A binder at this site on sex-regulated protein janus-B faced a surface made mostly of loops, where tyrosine rings and a proline lay among charged side chains and exposed backbone. It had to cover the nonpolar parts without stranding the polar ones.

Target sequence: MIIFLISLVFTLDLEFKRNWILIVPNTLHSMPLENIPDVDIDPEGLFKYIMIKITSKSTGDEKLIIRGYKHCKWHKNIFKEAEKKIGTSFSLKCVGGGRINHEPQKKSLFIYGYSQRYGPAKHEQAVNLLQKKYPEYKITYSYDGY

Starting minibinder, 65 residues: QPLPEESIEQLLDPATPDDVRAAIVRRFLGMSNSEFHDRYGSEALSAYIRVRNRAYPELAGEDYD

The two are predicted to dock like this:
Amino acid sequence: MIIFLISLVFTLDLEFKRNWILIVPNTLHSMPLENIPDVDIDPEGLFKYIMIKITSKSTGDEKLIIRGYKHCKWHKNIFKEAEKKIGTSFSLKCVGGGRINHEPQKKSLFIYGYSQRYGPAKHEQAVNLLQKKYPEYKITYSYDGY
Amino acid sequence: QPLPEESIEQLLDPATPDDVRAAIVRRFLGMSNSEFHDRYGSEALSAYIRVRNRAYPELAGEDYD
Repeated sequence: MIIFLISLVFTLDLEFKRNWILIVPNTLHSMPLENIPDVDIDPEGLFKYIMIKITSKSTGDEKLIIRGYKHCKWHKNIFKEAEKKIGTSFSLKCVGGGRINHEPQKKSLFIYGYSQRYGPAKHEQAVNLLQKKYPEYKITYSYDGY
Repeated sequence: QPLPEESIEQLLDPATPDDVRAAIVRRFLGMSNSEFHDRYGSEALSAYIRVRNRAYPELAGEDYD
């Protein structure tokens, strides 16, 4: 069903007609920036988080993303894990960090503190990204705490 | 004696020597991070925390980054 619809669109456009799978665009070797999740954090608990500026090496497009994992003891561990998961098609720069208290039973997220290595993230920006993934949540922040 | 805003300008200036940065930070140690952010903004807070943690490591959180 979906393959039929894709084939129909290609025949109507005609620019890459034929077996479109035989046209190997250079983009098949790189993942689009849009496919990198904006938010990847643990589903519950108290954990460190970082904000990362991610830039596509092929297009120069960039965005901010959030990563946070309870099993990472240090903010640098989160950065290293993000590098491994995302791969070398992107340039990553940590732009700050802190902690997240994720309480899914209360539908709440609390973002606070800072990273010693990376300084405080702009927690307001983190709230904006988190609100898109968790639209029903109460999301608050503070620059206080560690 | 400089105004607080003048001290923040010096803190943000890349040419300011480290000992001057540490002296500036010392003037603000009684202020919470939230109050500092509300008054001087995110860029100033980031510089303040970086210099504070380097100059006064006993005030930094427990992080082995």

Every structure and outcome here came from prediction, and none from laboratory measurement. Each design was compared with the template, the best binder up to that point, and all substitutions were on the binder.

## Design 1: Leu45 and Ile49

Glutamate went in place of Leu45 and methionine in place of Ile49, both on helix 4. Leu45 had rested against the target's Pro120 and Tyr143, and Ile49 against its Tyr114 and Pro120. The pair was predicted to be very unfavorable for binding. No reliable pose emerged, and the template stayed. Burying a carboxylate against nonpolar rings was a plausible cost, though methionine may have contributed.

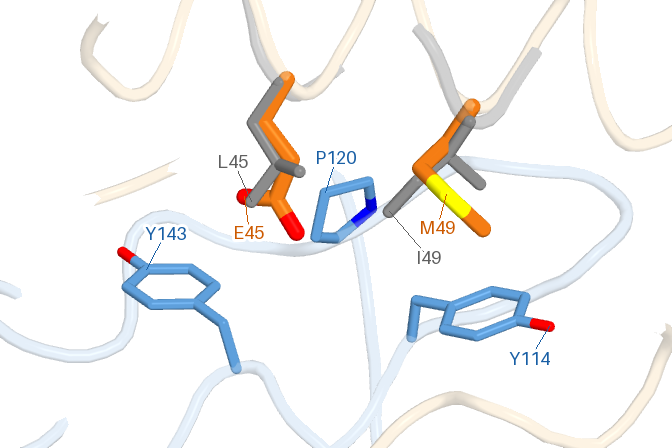
Glu45 and Met49 overlaid on the template pose near target Tyr114, Pro120 and Tyr143, with old side chains gray, new ones orange and target residues blue. These views use one predicted model apiece and draw its polar contacts as dashes; the discussion ignores those that don't recur across predictions.

## Design 2: Ile49

Lysine in place of Ile49 altered only the contact with target Tyr114 and Pro120. Under this variant, the modelled interaction was strongly disfavored. The binder could not be placed with confidence, suggesting that a flexible, charged chain was a poor replacement for compact, branched hydrocarbon.

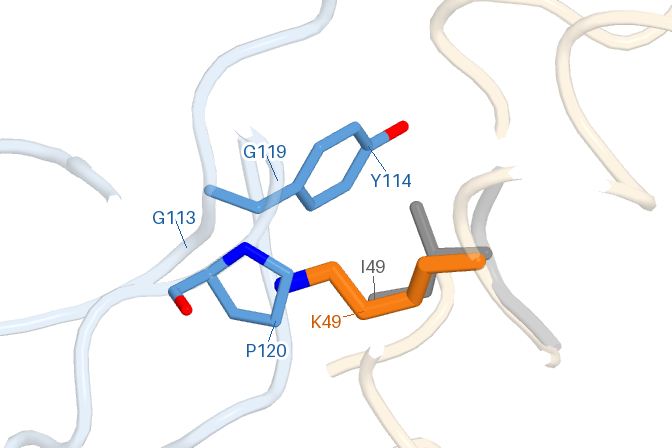
Lys49 overlaid near target Tyr114 and Pro120.

## Design 3: Ile49 and Asp63

Arginine in place of Ile49, beside the same rings, came with glutamate in place of Asp63. That aspartate, in the binder's terminal loop, had paired with target Lys48 and hydrogen-bonded to target Tyr146. Predicted binding fell far below the template's, leaving no dependable pose. Charge at 49 was again suspect, although the longer acid could also have disturbed the loop.

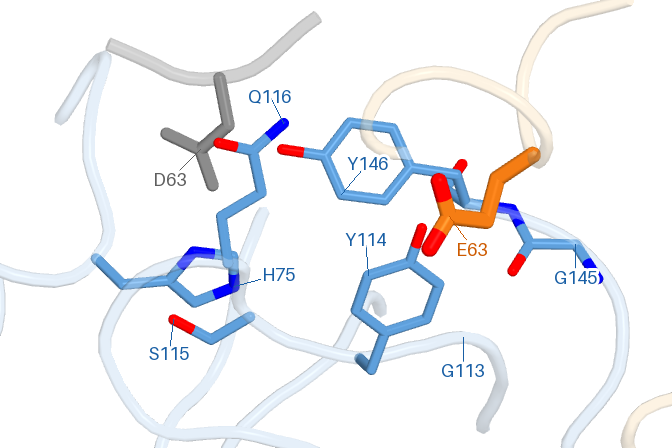
Glu63 overlaid near target Tyr114, Gln116 and Tyr146.

## Design 4: Ser46 and Ala60

Tyrosine went in place of Ser46, which had touched target Pro120, and glycine in place of Ala60, which had grazed target Tyr114 and Gln116. Once both were made, the predicted interaction was undermined and the pose became uncertain. The ring may have crowded the proline, or glycine may have loosened the loop.

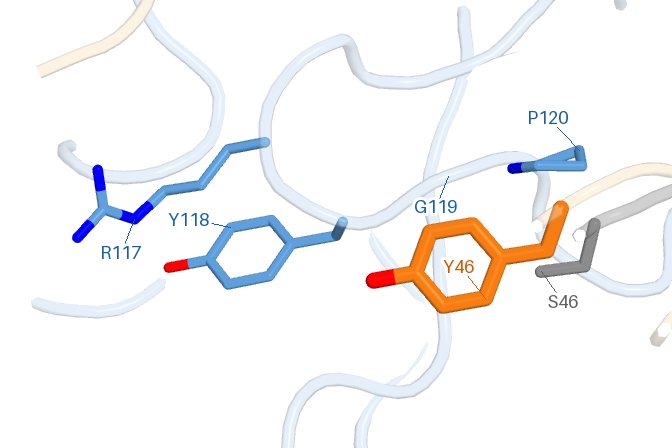
Tyr46 near target Arg117, Tyr118 and Pro120.

## Design 5: Ile49 and Gly61

Lysine in place of Ile49 returned, with valine in place of Gly61, whose backbone had hydrogen-bonded to target Tyr114 and Gln116. The combination was computed to be highly unfavorable for binding and gave no trustworthy pose. Lysine alone had already cost heavily, so little could be learned about valine.

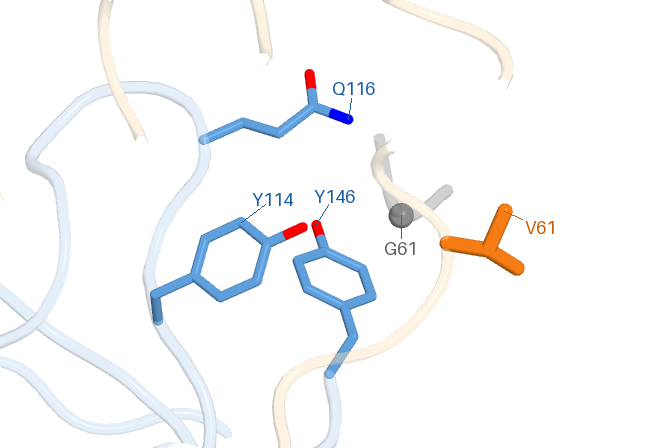
Val61 overlaid near target Tyr114, Gln116 and Tyr146.

## Design 6: Ser34 and Asp63

Isoleucine in place of Ser34 accompanied glutamate in place of Asp63, the partner of target Lys48 and Tyr146. The serine, on helix 3, had hydrogen-bonded to target Ser142 and Asp144. In this variant, the interaction was expected to be disfavored, and its geometry was unresolved. Losing the hydroxyl offered one explanation, but the two effects could not be separated.

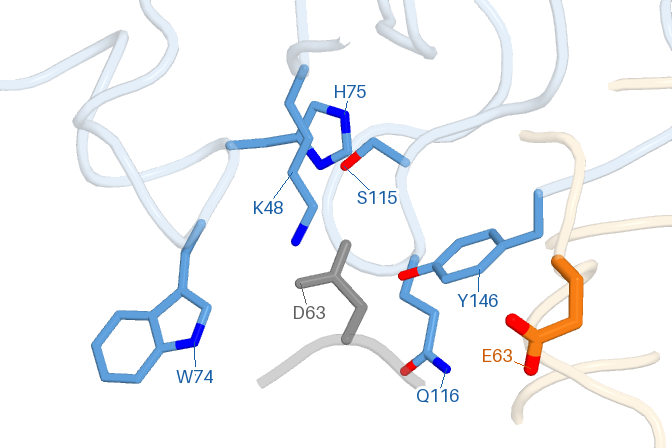
Glu63 overlaid near target Lys48, His75 and Tyr146.

## Design 7: Leu45 and Ala60

Tryptophan went in place of Leu45, against target Pro120 and Tyr143, and arginine in place of Ala60, at the edge of target Tyr114 and Gln116. Predicted binding dropped sharply, with no convincing pose. An indole may have been too large for the leucine's space, though arginine remained a possible cause.

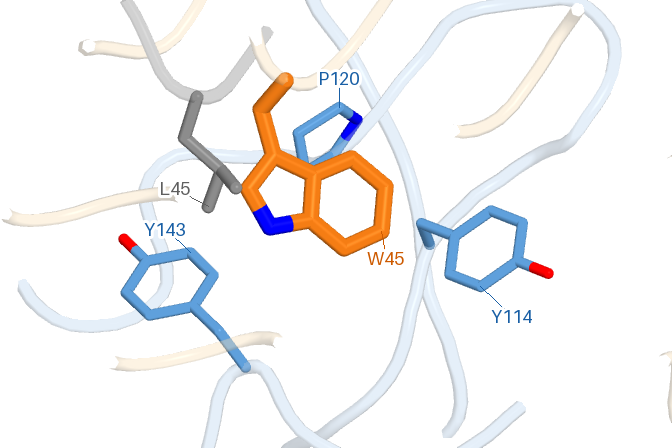
Trp45 near target Tyr114, Pro120 and Tyr143.

## Design 8: Asn33 and Ile49

Aspartate in place of Asn33 came with glutamine in place of Ile49, the residue covering target Tyr114 and Pro120. Asn33 had lain against target Tyr143, hydrogen-bonding to its backbone, while its own backbone bonded to target Asp144. With both made, the modelled interaction weakened and the placement was unreliable. A polar amide at 49 fitted the earlier losses, but aspartate's share was unknown.

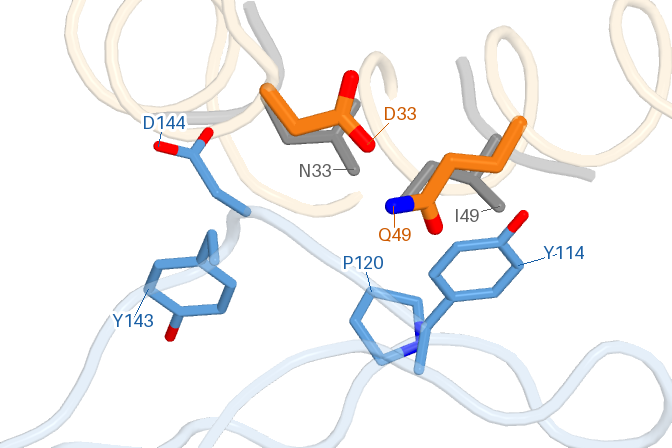
Asp33 and Gln49 near target Tyr114, Pro120, Tyr143 and Asp144.

## Design 9: His37

Glutamate went in place of His37, which had hydrogen-bonded to target Glu124 and leaned on target Tyr143. This substitution was predicted to be strongly unfavorable for binding. No firm pose resulted, probably because it removed a ring from the tyrosine and brought two acids together.

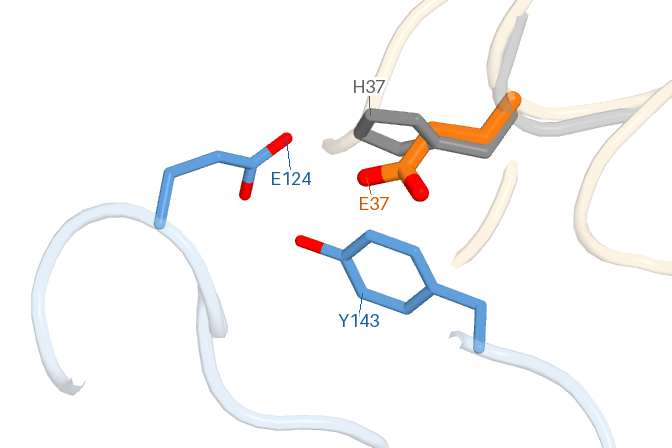
Glu37 overlaid near target Glu124 and Tyr143.

## Design 10: Asn33

Glycine in place of Asn33 removed the side chain that had met target Tyr143. Under this variant, the computed interaction was disfavored, with no secure pose. Lost contact could have been responsible, as could glycine's tendency to destabilize helices.

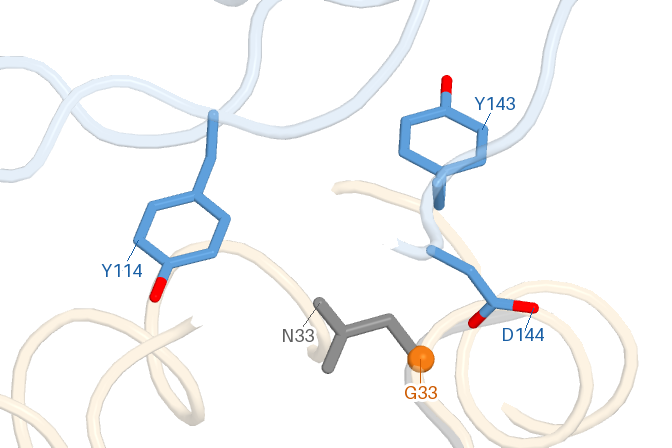
Gly33 overlaid near target Tyr143 and Asp144.

## Design 11: Glu62

Arginine went in place of Glu62, a loop residue that had only brushed target Gln116 and Tyr146. Predicted binding rose, and this design became the template. Arg62 itself merely grazed Tyr146, while the binder's Ser34 gained a hydrogen bond to the backbone of target Asp144, and its Tyr64 a backbone bond to target Trp74. The benefit seemed indirect, perhaps from easing repulsion within a very acidic tail.

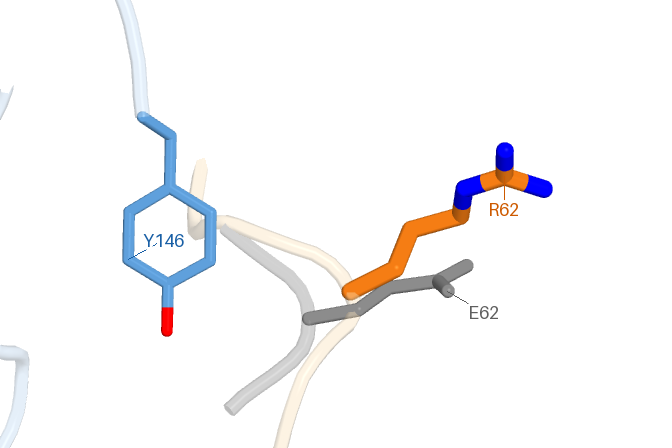
Arg62 near target Tyr146.

## Design 12: His37 and Asp63

Glutamate went in place of both His37 and Asp63. In the new template, His37 rested on target Tyr143, and Asp63 contacted target Tyr146 and formed salt bridges with target Lys48 and Arg99. Once both were replaced, the predicted interaction was severely undermined and no reliable pose remained. The acid at 37 could have sufficed, as it had alone.

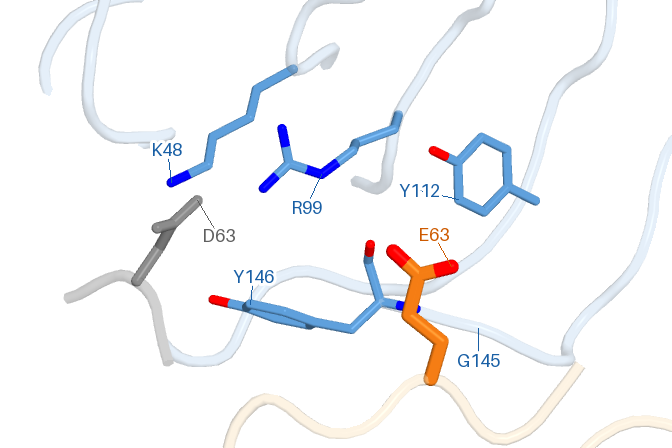
Glu63 overlaid near target Lys48, Arg99 and Tyr146.

## Design 13: Ser42 and Asp65

Histidine went in place of both Ser42 and Asp65. Ser42 had touched target Lys122, and Asp65 had hydrogen-bonded to target His75, Ser115, Gln116 and Arg117. The pair was predicted to be favorable for binding, and both were carried forward.

His42 hydrogen-bonded to the backbone of target Pro120 and nestled against that residue, Ala121, Lys122 and Tyr143. His65 made no lasting contact, and the binder's Gly61 and Asp63 lost contacts too. A better-filled surface beside helix 4 apparently outweighed the tail's polar network, although neither histidine was tested alone.

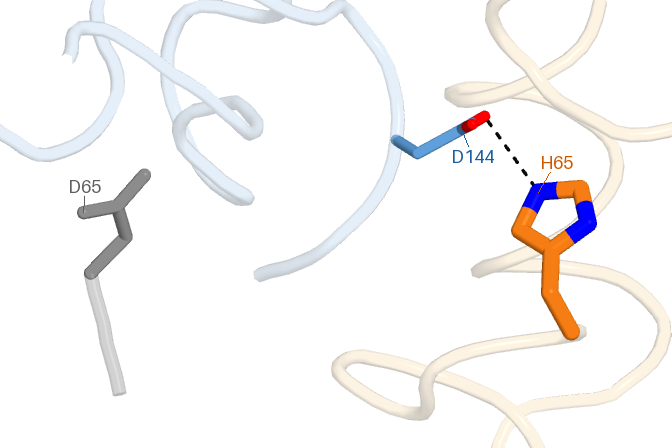
His65 near target Asp144, with the previous binder overlaid on the new pose.

## Design 14: Arg62 and Asp63

Tryptophan in place of Arg62 joined glutamate in place of Asp63. By now the old residues only skimmed target Tyr114 and Gly145, respectively. The modelled interaction was essentially unaffected, and the template stayed. Trp62 found no steady partner and Glu63 still just grazed Gly145, consistent with a tail end that now contributed little.

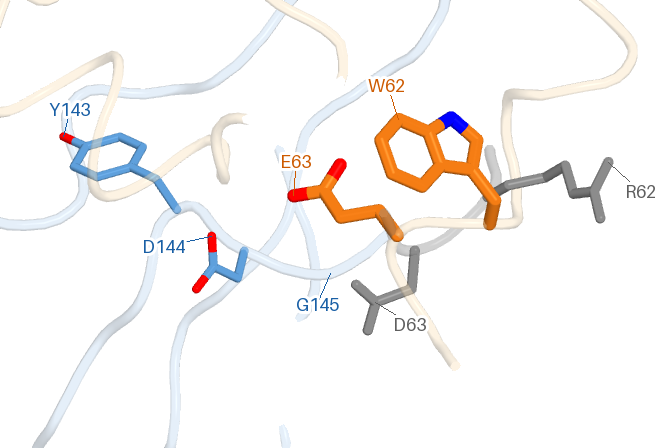
Trp62 and Glu63 near target Tyr143, Asp144 and Gly145.

## Design 15: Arg62 and Asp63 again

At the same lightly touching positions, lysine went in place of Arg62 and glutamate in place of Asp63. Predicted binding was about flat, so neither was kept. Lys62 made no persistent contact, while Glu63 reached target Tyr114 and hydrogen-bonded to it. An exposed bond like this may have gained little over bonding to water.

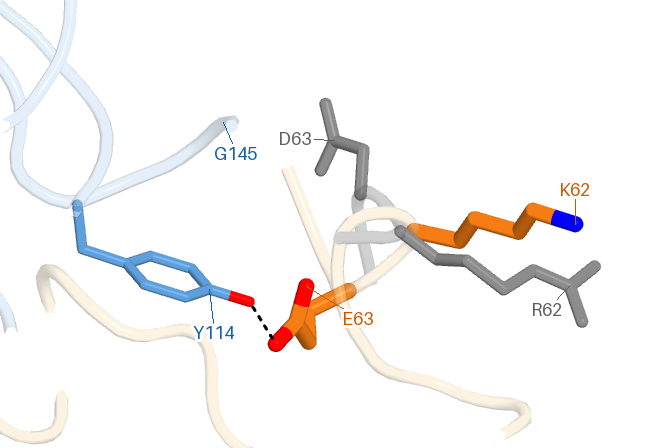
Lys62 and Glu63 near target Tyr114 and Gly145.

## Design 16: Asn33 and Ala60

Aspartate went in place of Asn33, still engaged with target Tyr143 and Asp144, and isoleucine in place of Ala60, which scarcely reached target Tyr114 and Gln116. With both made, the predicted interaction was strengthened, and this became the template.

Asp33 kept only the backbone bond to Asp144, while Ile60 settled against target Gln116 and Tyr146. The added nonpolar contact was the likelier source of the gain, though it was not isolated. Aspartate's tolerance here also suggested that design 10 had suffered from more than losing asparagine's contacts.

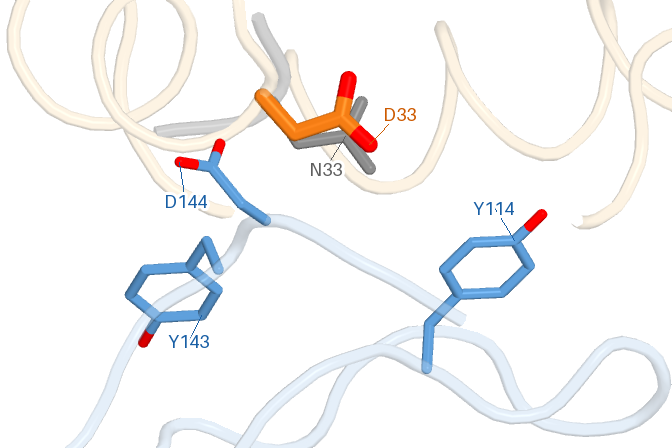
Asp33 near target Tyr114, Tyr143 and Asp144.

## Design 17: Ile49 and Arg52

Methionine went in place of Ile49, still on target Tyr114 and Pro120, and asparagine in place of Arg52, which lightly touched Tyr114. The pair was computed to be very unfavorable for binding and was dropped.

Met49 retained both contacts and Asn52 held none, but the pose shifted. The binder's Tyr64 gained contacts with target Gln116 and Arg117, while its Asn53 lost a hydrogen bond to target Tyr114 and its Ile60 left target Tyr146. Isoleucine's shape may have fixed the helix's position, or asparagine may have weakened the helix.

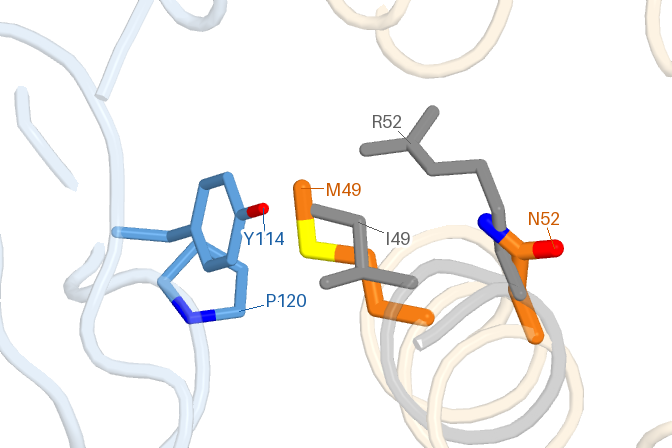
Met49 and Asn52 near target Tyr114 and Pro120.

## What the target favored

Design 16 was the best overall, carrying Asp33, His42, Ile60, Arg62 and His65. Its interface was modelled confidently, and its predicted binding was far better than the starting binder's.

Final sequence: QPLPEESIEQLLDPATPDDVRAAIVRRFLGMSDSEFHDRYGHEALSAYIRVRNRAYPELIGRDYH

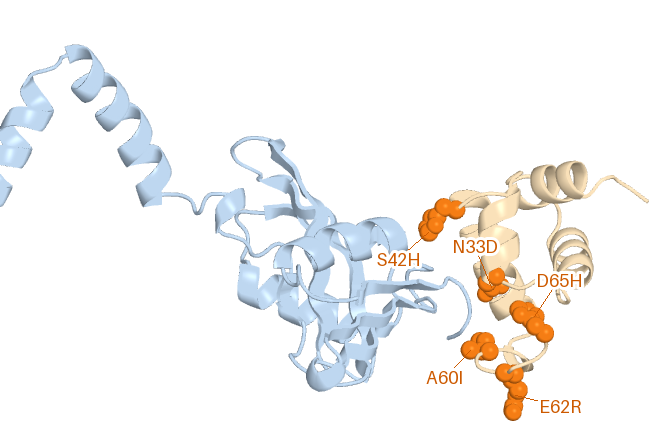
The final complex, with the target pale blue, the binder pale orange and the side chains changed from the start as orange spheres.

The predictions favored medium-sized aliphatic residues, Leu45 and Ile49, over the target's Tyr114, Pro120 and Tyr143. Histidines at binder positions 37 and 42 offered both ring contact and hydrogen bonding, and Ile60 covered target Gln116 and Tyr146. Polar anchors came from the binder's Ser34 and the backbone of residue 33 around target Asp144, and from its Asn53 at target Tyr114. Binder positions 62 and 63 tolerated change once the tail's end had loosened.

The clearest things to avoid were lysine at 49, glutamate at 37 and glycine at 33, each predicted to weaken binding on its own. Every other design that altered Leu45 or Ile49 also fared worse, though always with a second substitution, so the predictions favored leaving that nonpolar pair intact and adding contact around it.